Biochemist: The target is UPF0248 protein H5T46_05130: MIKSKNPRDIINEIKWRGLSLEDCEIVYLHRGAPGDRKVVRATEVEKIEGGFMLIGGTMIPFHRILEIRFKGETVFERRRA

The starting antibody Fv, numbered sequentially along each chain, is: VH: EVQLVQSGAEVKKPGASVKVSCKASGYSITTYTTYWVRQAPGQGLEWIGEIDLQFNSLNFNEKFKSRATLTVDTSTSTAYLELSSLRSEDTAVYYCARYDMTGYWGQGTLVTVSS VL: DIQMTQSPSSLSASVGDRVTITCKASQNIDDYLAWFQQKPGKAPKGLIYSADILESGVPSRFSGSGSGTDFTLTISSLQPEDFATYYCQQYFYLPYTFGQGTKVEIK

Modelled complex:
């Protein structure tokens, strides 16, 4: 079970426990994409810098993360906007 | 068993540099963020910076950014903090730590800067 | 920089007392807040991360609460080994910053 509740700590817990980042999906707000969201695997995170992650050359703040899934189960979900 | 073992105490003159080592055992140093904290005598804790090879993270408190270098030697499983242009206010105990749910810290390295 | 202000700066308490320490951030840090314990001459020890999640091996008498700017560390029944200095730390925005510490002393 993932114990952490915020996006940064969840991603780091998966890493620390030797779990597979390939099993982790990150859904973030992305204007212009279908449904204004994009899904990536945690293996696509190139860098973490303060409150941001770098994906595909773009710095995505952790507060833009809408949902994190691990092995298909939601482990983080931002409240409805 | 997870351990972080730091190099011994150092006495330096103003203007010199110091390089503190932090040898990690019982885990892969590349998997975890290693961060560095210092504590001046009788004072609180001050975050210096962090390094994480897996996430290519190298972040500093801007107070130290021009004088601090963080590196990891993966062949020896050792993290290093180098601090240059030392001043008397850099006198402190320097700690390395592994960021995770278990909170492992090195034993600390006293660096004394005096003329 | 985000300032972290602890209250009180020190307190005296007896074994068995309920101890509450507060930590206030100068701006919102969500739940990116950790608590540390430090005894004289020793390295700090992590107690709580994510505001309310106990680190492995930490006794259940320790608990954390809060989000946003206001956070609390509670020791439900103080034990002799709990006399120490406690620090909060935010890890939301660089640079990560610690509170000034709260010294818990024996009465």
């Amino acid at each position: 079970m993932i114990k952490s509740k915020n996006p940064r700590d969840i991603i780091n817990e998966i890493k620390w426990r030797g779990l597979s980042l390939e099993d982790c999906e990150i859904v973030y707000l992305h204007r212009g994409a279908p449904g204004d969201r994009k899904v990536v695997r945690a293996t696509e995170v190139e860098k973490i810098e303060g409150g941001f992650m770098l994906i595909g050359g773009t710095m995505i703040p952790f507060h833009r993360i809408l949902e994190i899934r691990f092995k298909g189960e939601t482990v983080f979900e931002r409240r409805r906007a | 068993e997870v351990q972080l073992v730091q190099s011994g105490a150092e006495v330096k003159k103003p203007g010199a540099s110091v390089k503190v080592s932090c040898k990690a055992s019982g885990y892969s140093i590349t998997t975890y963020t290693t961060y560095w904290v210092r504590q001046a005598p009788g004072q609180g804790l001050e975050w210096i910076g962090e390094i994480d090879l897996q996430f290519n993270s190298l972040n500093f408190n801007e107070k130290f950014k021009s004088r601090a270098t963080l590196t990891v030697d993966t062949s020896t499983s050792t993290a290093y903090l180098e601090l240059s242009s030392l001043r008397s206010e850099d006198t402190a105990v320097y700690y390395c730590a592994r960021y995770d749910m278990t909170g492992y810290w090195g034993q600390g390295t006293l660096v004394t800067v005096s003329s | 920089d985000i300032q972290m202000t602890q209250s009180p700066s020190s307190l005296s308490a007896s074994v068995g007392d309920r101890v509450t320490i507060t930590c206030k951030a100068s701006q919102n840090i969500d739940d990116y807040l950790a608590w540390f314990q430090q005894k004289p001459g020793k390295a700090p020890k992590g107690l709580i991360y994510s505001a309310d999640i106990l680190e492995s091996g930490v006794p259940s008498r320790f608990s954390g609460s809060g989000s946003g700017t206001d956070f609390t560390l509670t020791i439900s029944s103080l034990q002799p080994e709990d006399f120490a200095t406690y620090y909060c730390q935010q890890y939301f925005y660089l640079p990560y910053t610690f509170g000034q510490g709260t010294k818990v002393e024996i009465k």

Structural biologist: All structures and binding outcomes here are computed predictions, not assay results.

Biochemist: The first design has heavy-chain Y32V and light-chain Y49F. Heavy-chain Y32 packs on target W16 and hydrogen-bonds to its backbone; light-chain Y49 bonds to target S4 and rests against D9. Would this be preferred over the start?

Structural biologist: No, neither is predicted to bind better, so the start stays. The valine only grazes target W16, and the phenylalanine leans on S4 without a hydrogen bond. Both hydroxyls seem dispensable.

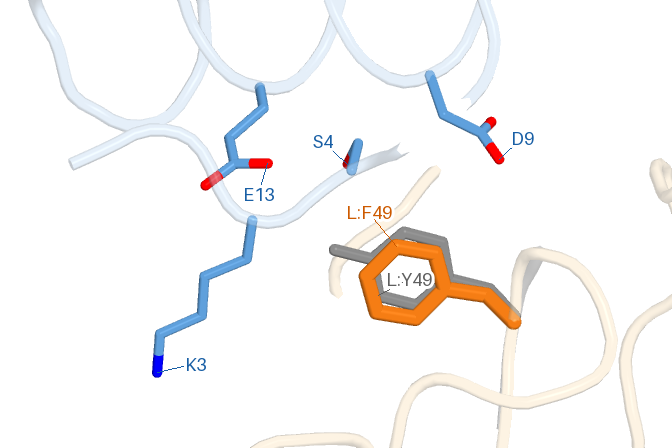
Light-chain Y49F near target S4 and D9, with the old side chain gray, the new one orange and target residues blue. Throughout, dashed lines are the polar contacts of just the one model drawn; some don't hold up in repeat predictions, and the text doesn't count them.

Biochemist: Take light-chain D31S and Y32H, in CDR-L1. D31 packs and hydrogen-bonds with target N6, while Y32 lies against target N6 and R8. Gain, loss or neutral?

Structural biologist: A predicted loss. Both new residues bond to target N6, and histidine still touches R8, though serine gives up the packing. An extra polar contact is apparently not enough; the contacts leave the cause unclear.

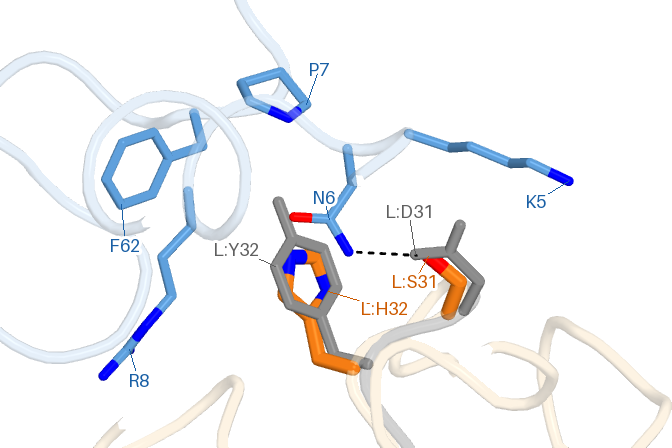
Light-chain Y32H and D31S beside target N6 and R8.

Biochemist: In CDR-H2, heavy-chain F55 nestles among target I11, K15, L21, V45 and I48, with a backbone bond to I48. Heavy-chain N59 touches target E49. Would F55N with N59S be a step backward?

Structural biologist: Yes, predicted binding worsens. Asparagine only bonds to target K15, serine barely reaches E49, and heavy-chain D52 loses its salt bridge to K15. A small polar group probably cannot replace a ring in that largely hydrophobic pocket.

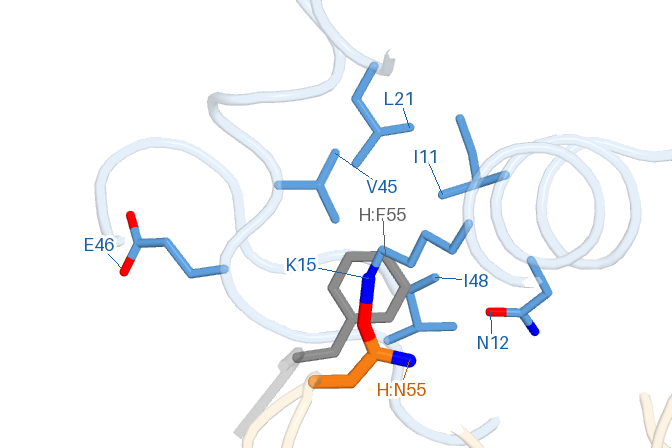
Heavy-chain F55N among target I11, K15, L21, V45 and I48.

Biochemist: Rate heavy-chain F55Y, N56D and D100R. F55 occupies that pocket, N56 brushes target E46 and K47, and D100, in CDR-H3, packs on target W16.

Structural biologist: Most likely very harmful, by prediction. Tyrosine keeps only target K15 and I48, aspartate skims K47, and arginine finds no steady partner. The hydroxyl may suit the pocket poorly, but three mutations share this result.

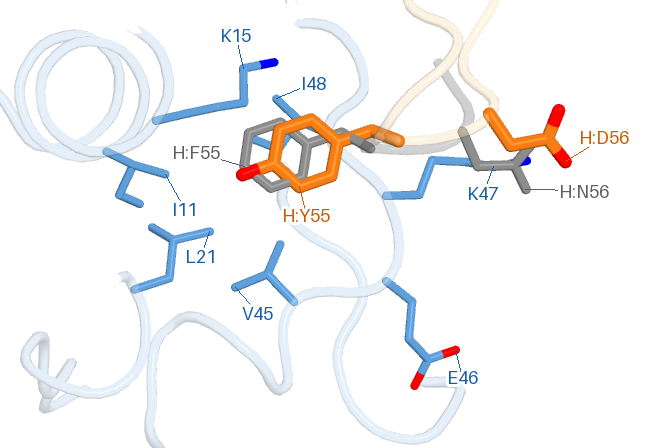
Heavy-chain F55Y and N56D near target K15, K47 and I48.

Biochemist: Heavy-chain M101 lies against target E13, W16 and R17, and light-chain Y32 against target N6 and R8. What do heavy-chain M101V and light-chain Y32Q do to the interaction?

Structural biologist: They loosen it greatly in the prediction, leaving no reliable pose to read contacts from. Valine may lack methionine's reach, and glutamine offers less nonpolar surface than a ring.

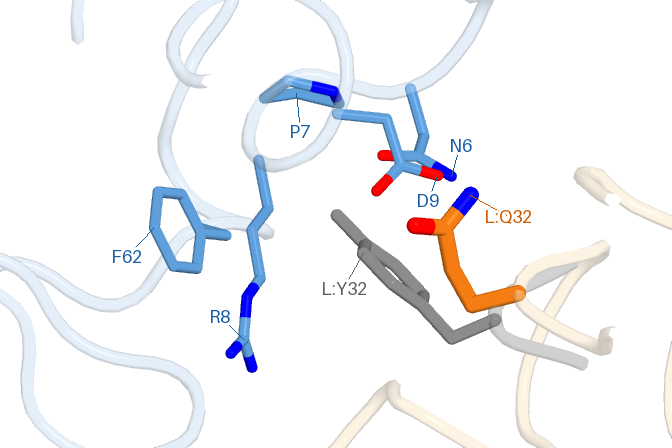
Light-chain Y32Q, overlaid on the earlier design's pose, near target N6 and R8.

Biochemist: Next come heavy-chain D100G and light-chain D52F. The first aspartate touches target W16; the second forms a salt bridge with target K5. Would this be preferred over the best design so far?

Structural biologist: No, the starting design is predicted to bind better. Glycine hardly meets target W16, and phenylalanine merely packs on K5. Losing the charge pair could be costly, as could glycine making the loop more flexible.

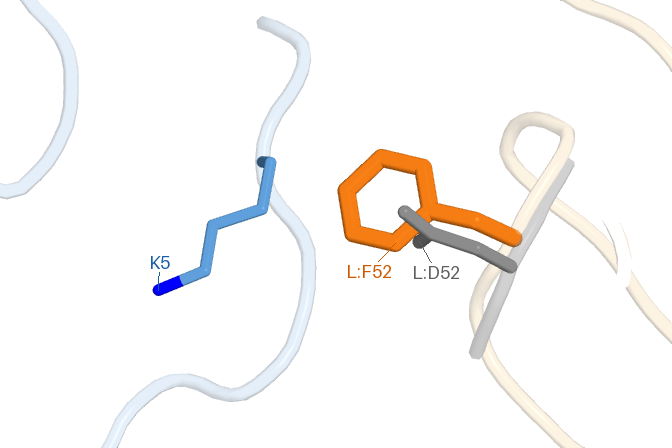
Light-chain D52F beside target K5.

Biochemist: How would you label heavy-chain N59H with light-chain Y96F? N59 rests on target E49, while Y96, in CDR-L3, packs and hydrogen-bonds with target R8.

Structural biologist: A large predicted loss, with no dependable placement on the target. Phenylalanine lacks the hydroxyl for that bond, and histidine is bulkier than asparagine; either might matter.

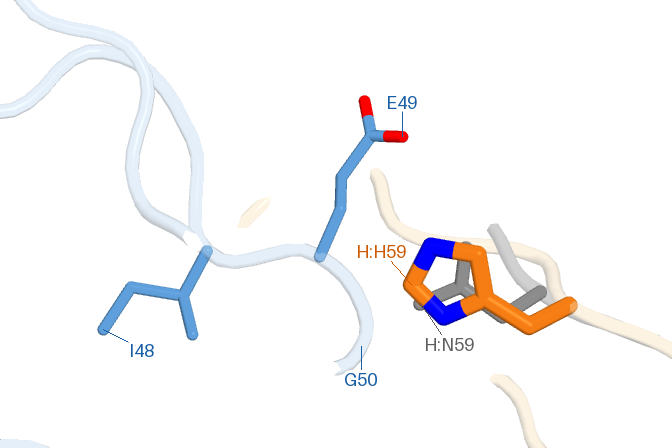
Heavy-chain N59H near target I48, E49 and G50.

Biochemist: Heavy-chain T31, in CDR-H1, bonds through its backbone to target K15, and heavy-chain F55 fills the pocket beside it. Would T31Y with F55E set the binder back?

Structural biologist: Yes, predicted binding worsens sharply, and the pose becomes uncertain. Burying a carboxylate among target I11, L21 and I48 should be expensive, though the larger residue at heavy-chain 31 could also interfere.

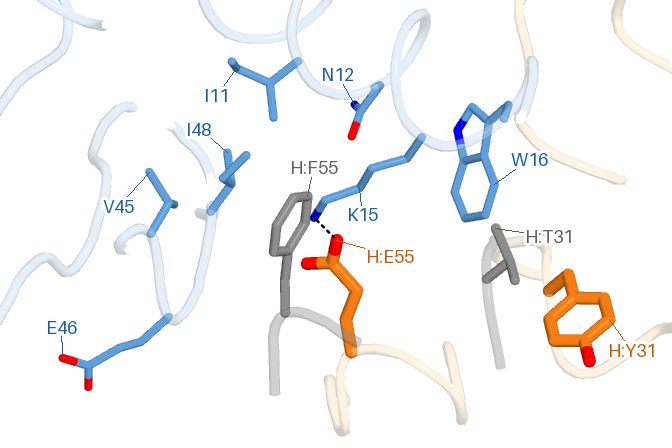
Heavy-chain F55E and T31Y near target I11, K15, W16 and I48.

Biochemist: Rate heavy-chain T31D and M101Q with light-chain I53Q. Those positions currently meet target K15, the E13, W16 and R17 patch, and K3 through K5, respectively.

Structural biologist: Strongly harmful, the prediction suggests, and no convincing complex emerges. Two nonpolar packing residues turn polar at once, which plausibly weakens both patches, but I cannot separate the mutations.

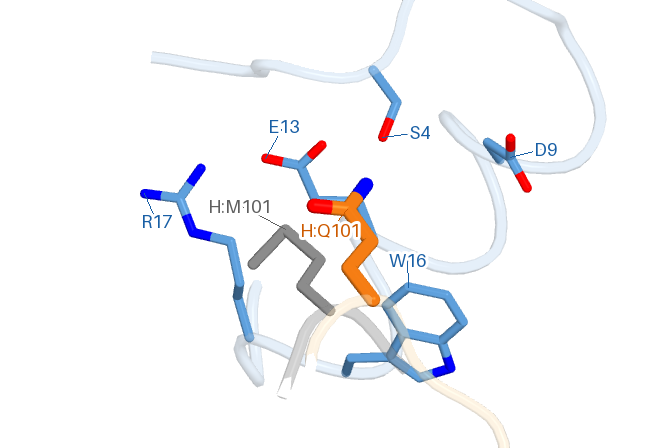
Heavy-chain M101Q, superimposed on the earlier design's pose, near target E13, W16 and R17.

Biochemist: What do heavy-chain D100P and light-chain Y32L do? The aspartate sits against target W16, the tyrosine against target N6 and R8.

Structural biologist: They tighten the predicted interaction, making this the best design so far, and both carry forward. Proline packs on target W16 and leucine on R8. Heavy-chain N59 gains bonds to target K47 and the I48 backbone, and heavy-chain Y99 to R8, although heavy-chain Y32 and F55 lose their bonds to target backbone. Proline may stiffen CDR-H3, while leucine may suit the arginine's aliphatic stem better than histidine or glutamine does.

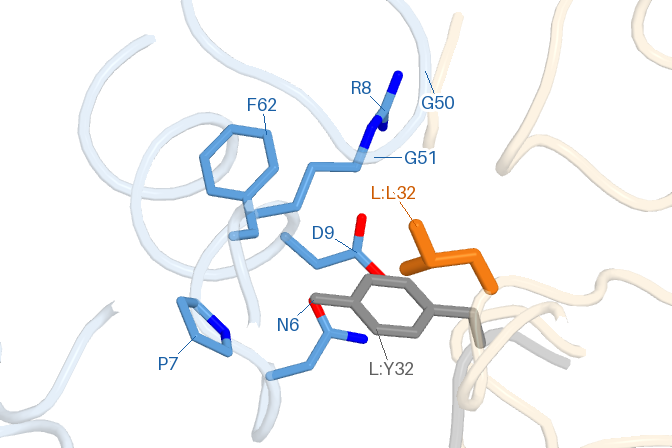
Light-chain Y32L near target N6, R8 and D9.

Biochemist: On that background, consider light-chain D30S and Y93F. D30 barely reaches target H63, and Y93 packs on target F52. Would this version be preferred?

Structural biologist: No, predicted binding is about equal, so neither mutation is kept. Serine has no lasting contact, and phenylalanine still meets target F52. The ring seems sufficient there without its hydroxyl.

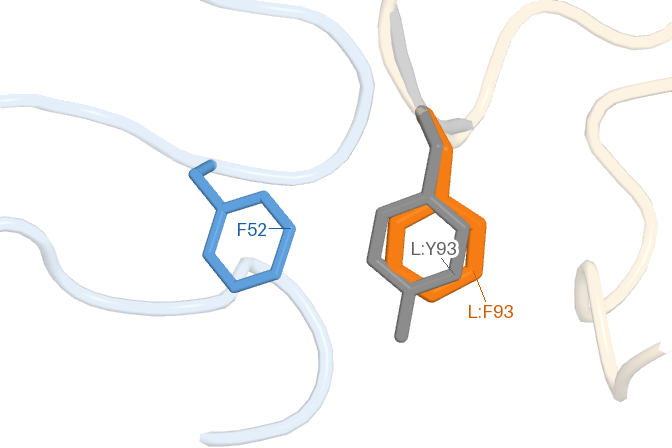
Light-chain Y93F beside target F52.

Biochemist: Heavy-chain F55 now touches target I11, K15, L21 and I48. Light-chain Y49, in the framework, bonds to target S4 and packs on D9. Is heavy-chain F55L with light-chain Y49W a gain, a loss or neutral?

Structural biologist: A computed loss. Leucine misses target I11 and L21, while tryptophan keeps only D9. The S4 bond looked dispensable earlier, so I suspect an underfilled pocket, though tryptophan's bulk may contribute.

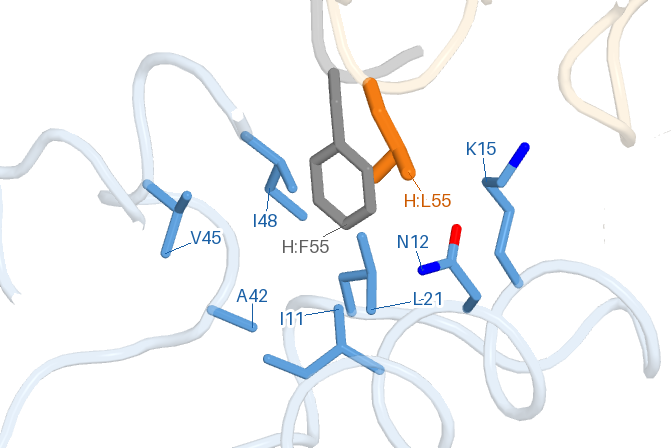
Heavy-chain F55L among target I11, K15, L21 and I48.

Biochemist: Would heavy-chain F55Y with N59E be a step backward? F55 is in its pocket, and N59 bonds to target K47 and the I48 backbone while touching E49.

Structural biologist: Yes, a big one in predicted binding. Tyrosine again contacts only target K15 and I48. Glutamate forms a salt bridge with K47 but sits near the like-charged E49, and heavy-chain S57 loses its bond to I48. Repulsion and poorer packing probably outweigh the new charge pair.

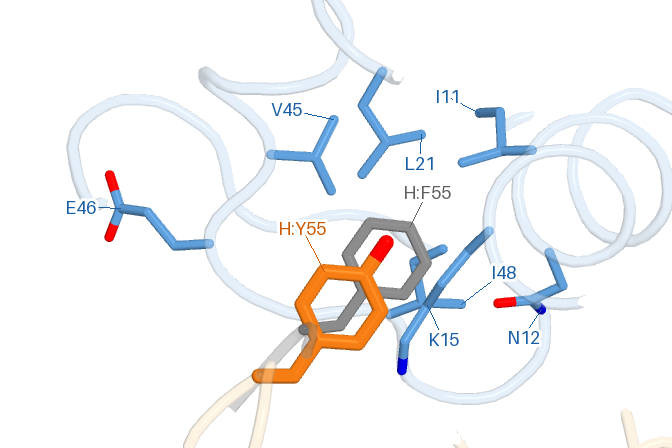
Heavy-chain F55Y among target I11, K15, L21 and I48.

Biochemist: Rate heavy-chain N56R with light-chain S50K. N56 skims target E46 and K47; S50, in CDR-L2, hydrogen-bonds to target N6 and D9.

Structural biologist: Most likely very damaging to predicted binding, with no trustworthy pose. Lysine might look complementary to target D9, but it is probably too long for a site where serine makes close bonds. The arginine's part is unknown.

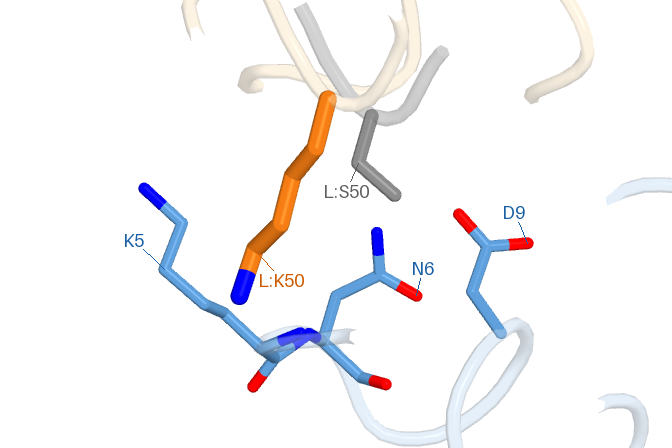
Light-chain S50K, laid over the earlier design's pose, near target K5, N6 and D9.

Biochemist: What about light-chain S50D and F92L? S50 has those same bonds, while F92 packs on target G51 and F52 and shares a backbone bond with G51.

Structural biologist: The predicted interaction loosens severely, again without a clear pose. Aspartate would face the like charge of target D9, and leucine removes a ring from F52. Both replacements for the serine hint that it should stay small and neutral, though neither comes alone.

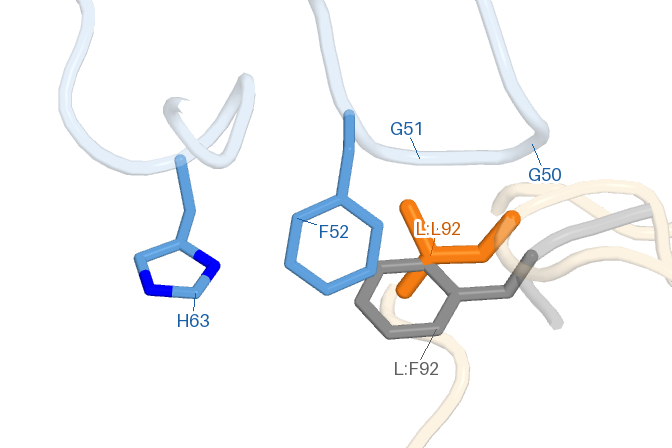
Light-chain F92L, set onto the earlier design's pose, near target G51 and F52.

Biochemist: Heavy-chain Y32 packs on target W16, and heavy-chain R98, in CDR-H3, has no steady target contact. Would Y32N with R98E be preferred over the best design so far?

Structural biologist: Yes, it is predicted to bind better, and both mutations are kept. Asparagine still touches target W16, glutamate has no steady partner, and heavy-chain P100 and Y99 lose contacts with W16 and D9, respectively. The contacts don't explain the gain; less positive charge near target K15 and R17 is one possibility.

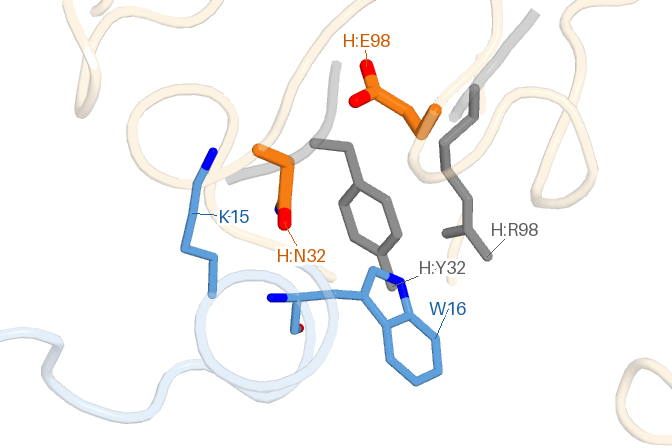
Heavy-chain Y32N and R98E near target K15 and W16.

Biochemist: How would you label heavy-chain N32S and Q54K with light-chain D31T? N32 touches target W16, Q54 packs on target K15 and L21, and D31 packs and bonds with target N6.

Structural biologist: A predicted gain, and all three stay. Serine grazes target K15 and W16, lysine preserves the packing, and threonine keeps the N6 bond. Heavy-chain T31 and D52 now pack on target K15, and T31 bonds to the W16 backbone. The small serine may let its loop settle closer, but no mutation earns the credit alone.

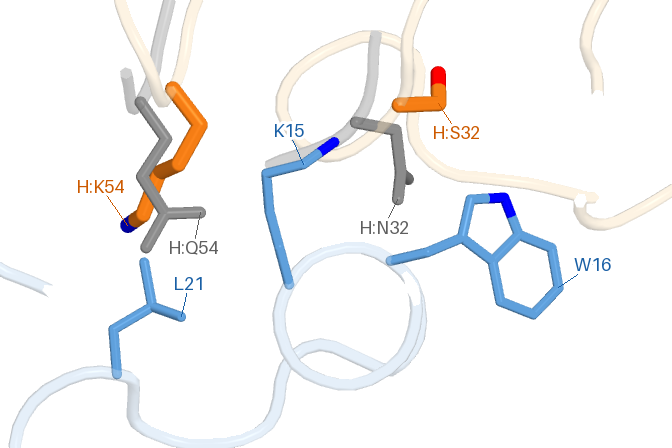
Heavy-chain Q54K and N32S near target K15, W16 and L21.

Biochemist: Which design is best overall?

Structural biologist: That last one, predicted to bind far better than the start. It carries heavy-chain Y32S, Q54K, R98E and D100P, plus light-chain D31T and Y32L: VH: EVQLVQSGAEVKKPGASVKVSCKASGYSITTSTTYWVRQAPGQGLEWIGEIDLKFNSLNFNEKFKSRATLTVDTSTSTAYLELSSLRSEDTAVYYCAEYPMTGYWGQGTLVTVSS VL: DIQMTQSPSSLSASVGDRVTITCKASQNIDTLLAWFQQKPGKAPKGLIYSADILESGVPSRFSGSGSGTDFTLTISSLQPEDFATYYCQQYFYLPYTFGQGTKVEIK

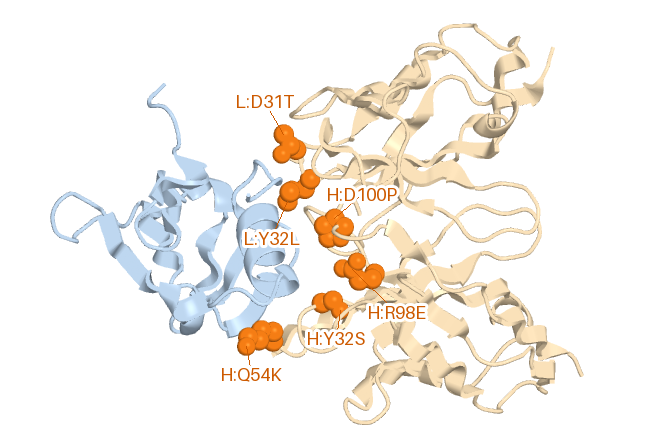
The whole final complex, with the target pale blue, the binder pale orange and side chains that differ from the start as orange spheres.

Biochemist: What does this target want from a binder?

Structural biologist: The predictions favor phenylalanine at heavy-chain 55, filling the pocket of target I11, K15, L21, V45 and I48. Around it, heavy-chain D52 pairs with target K15, and neutral S57 and N59 bond to the I48 backbone. Target W16 is held by heavy-chain T31, M101, T102 and, in the final model, E98, with a small residue at 32 and proline at 100 in the favored loops.

On the light chain, the predictions favor leucine at 32 against target R8, small neutral S50 bonding to N6 and D9, acidic D52 opposite K5, and nonpolar I53 alongside. Light-chain Y91 meets target R8 and D9, rings at 92 and 93 cover F52, and Y96 bonds to the G50 backbone.

Since the mutations all come in groups, the cautions are inferences: avoid replacing heavy-chain F55, shortening or making polar heavy-chain M101, charging light-chain 50, or placing an acid beside target E49.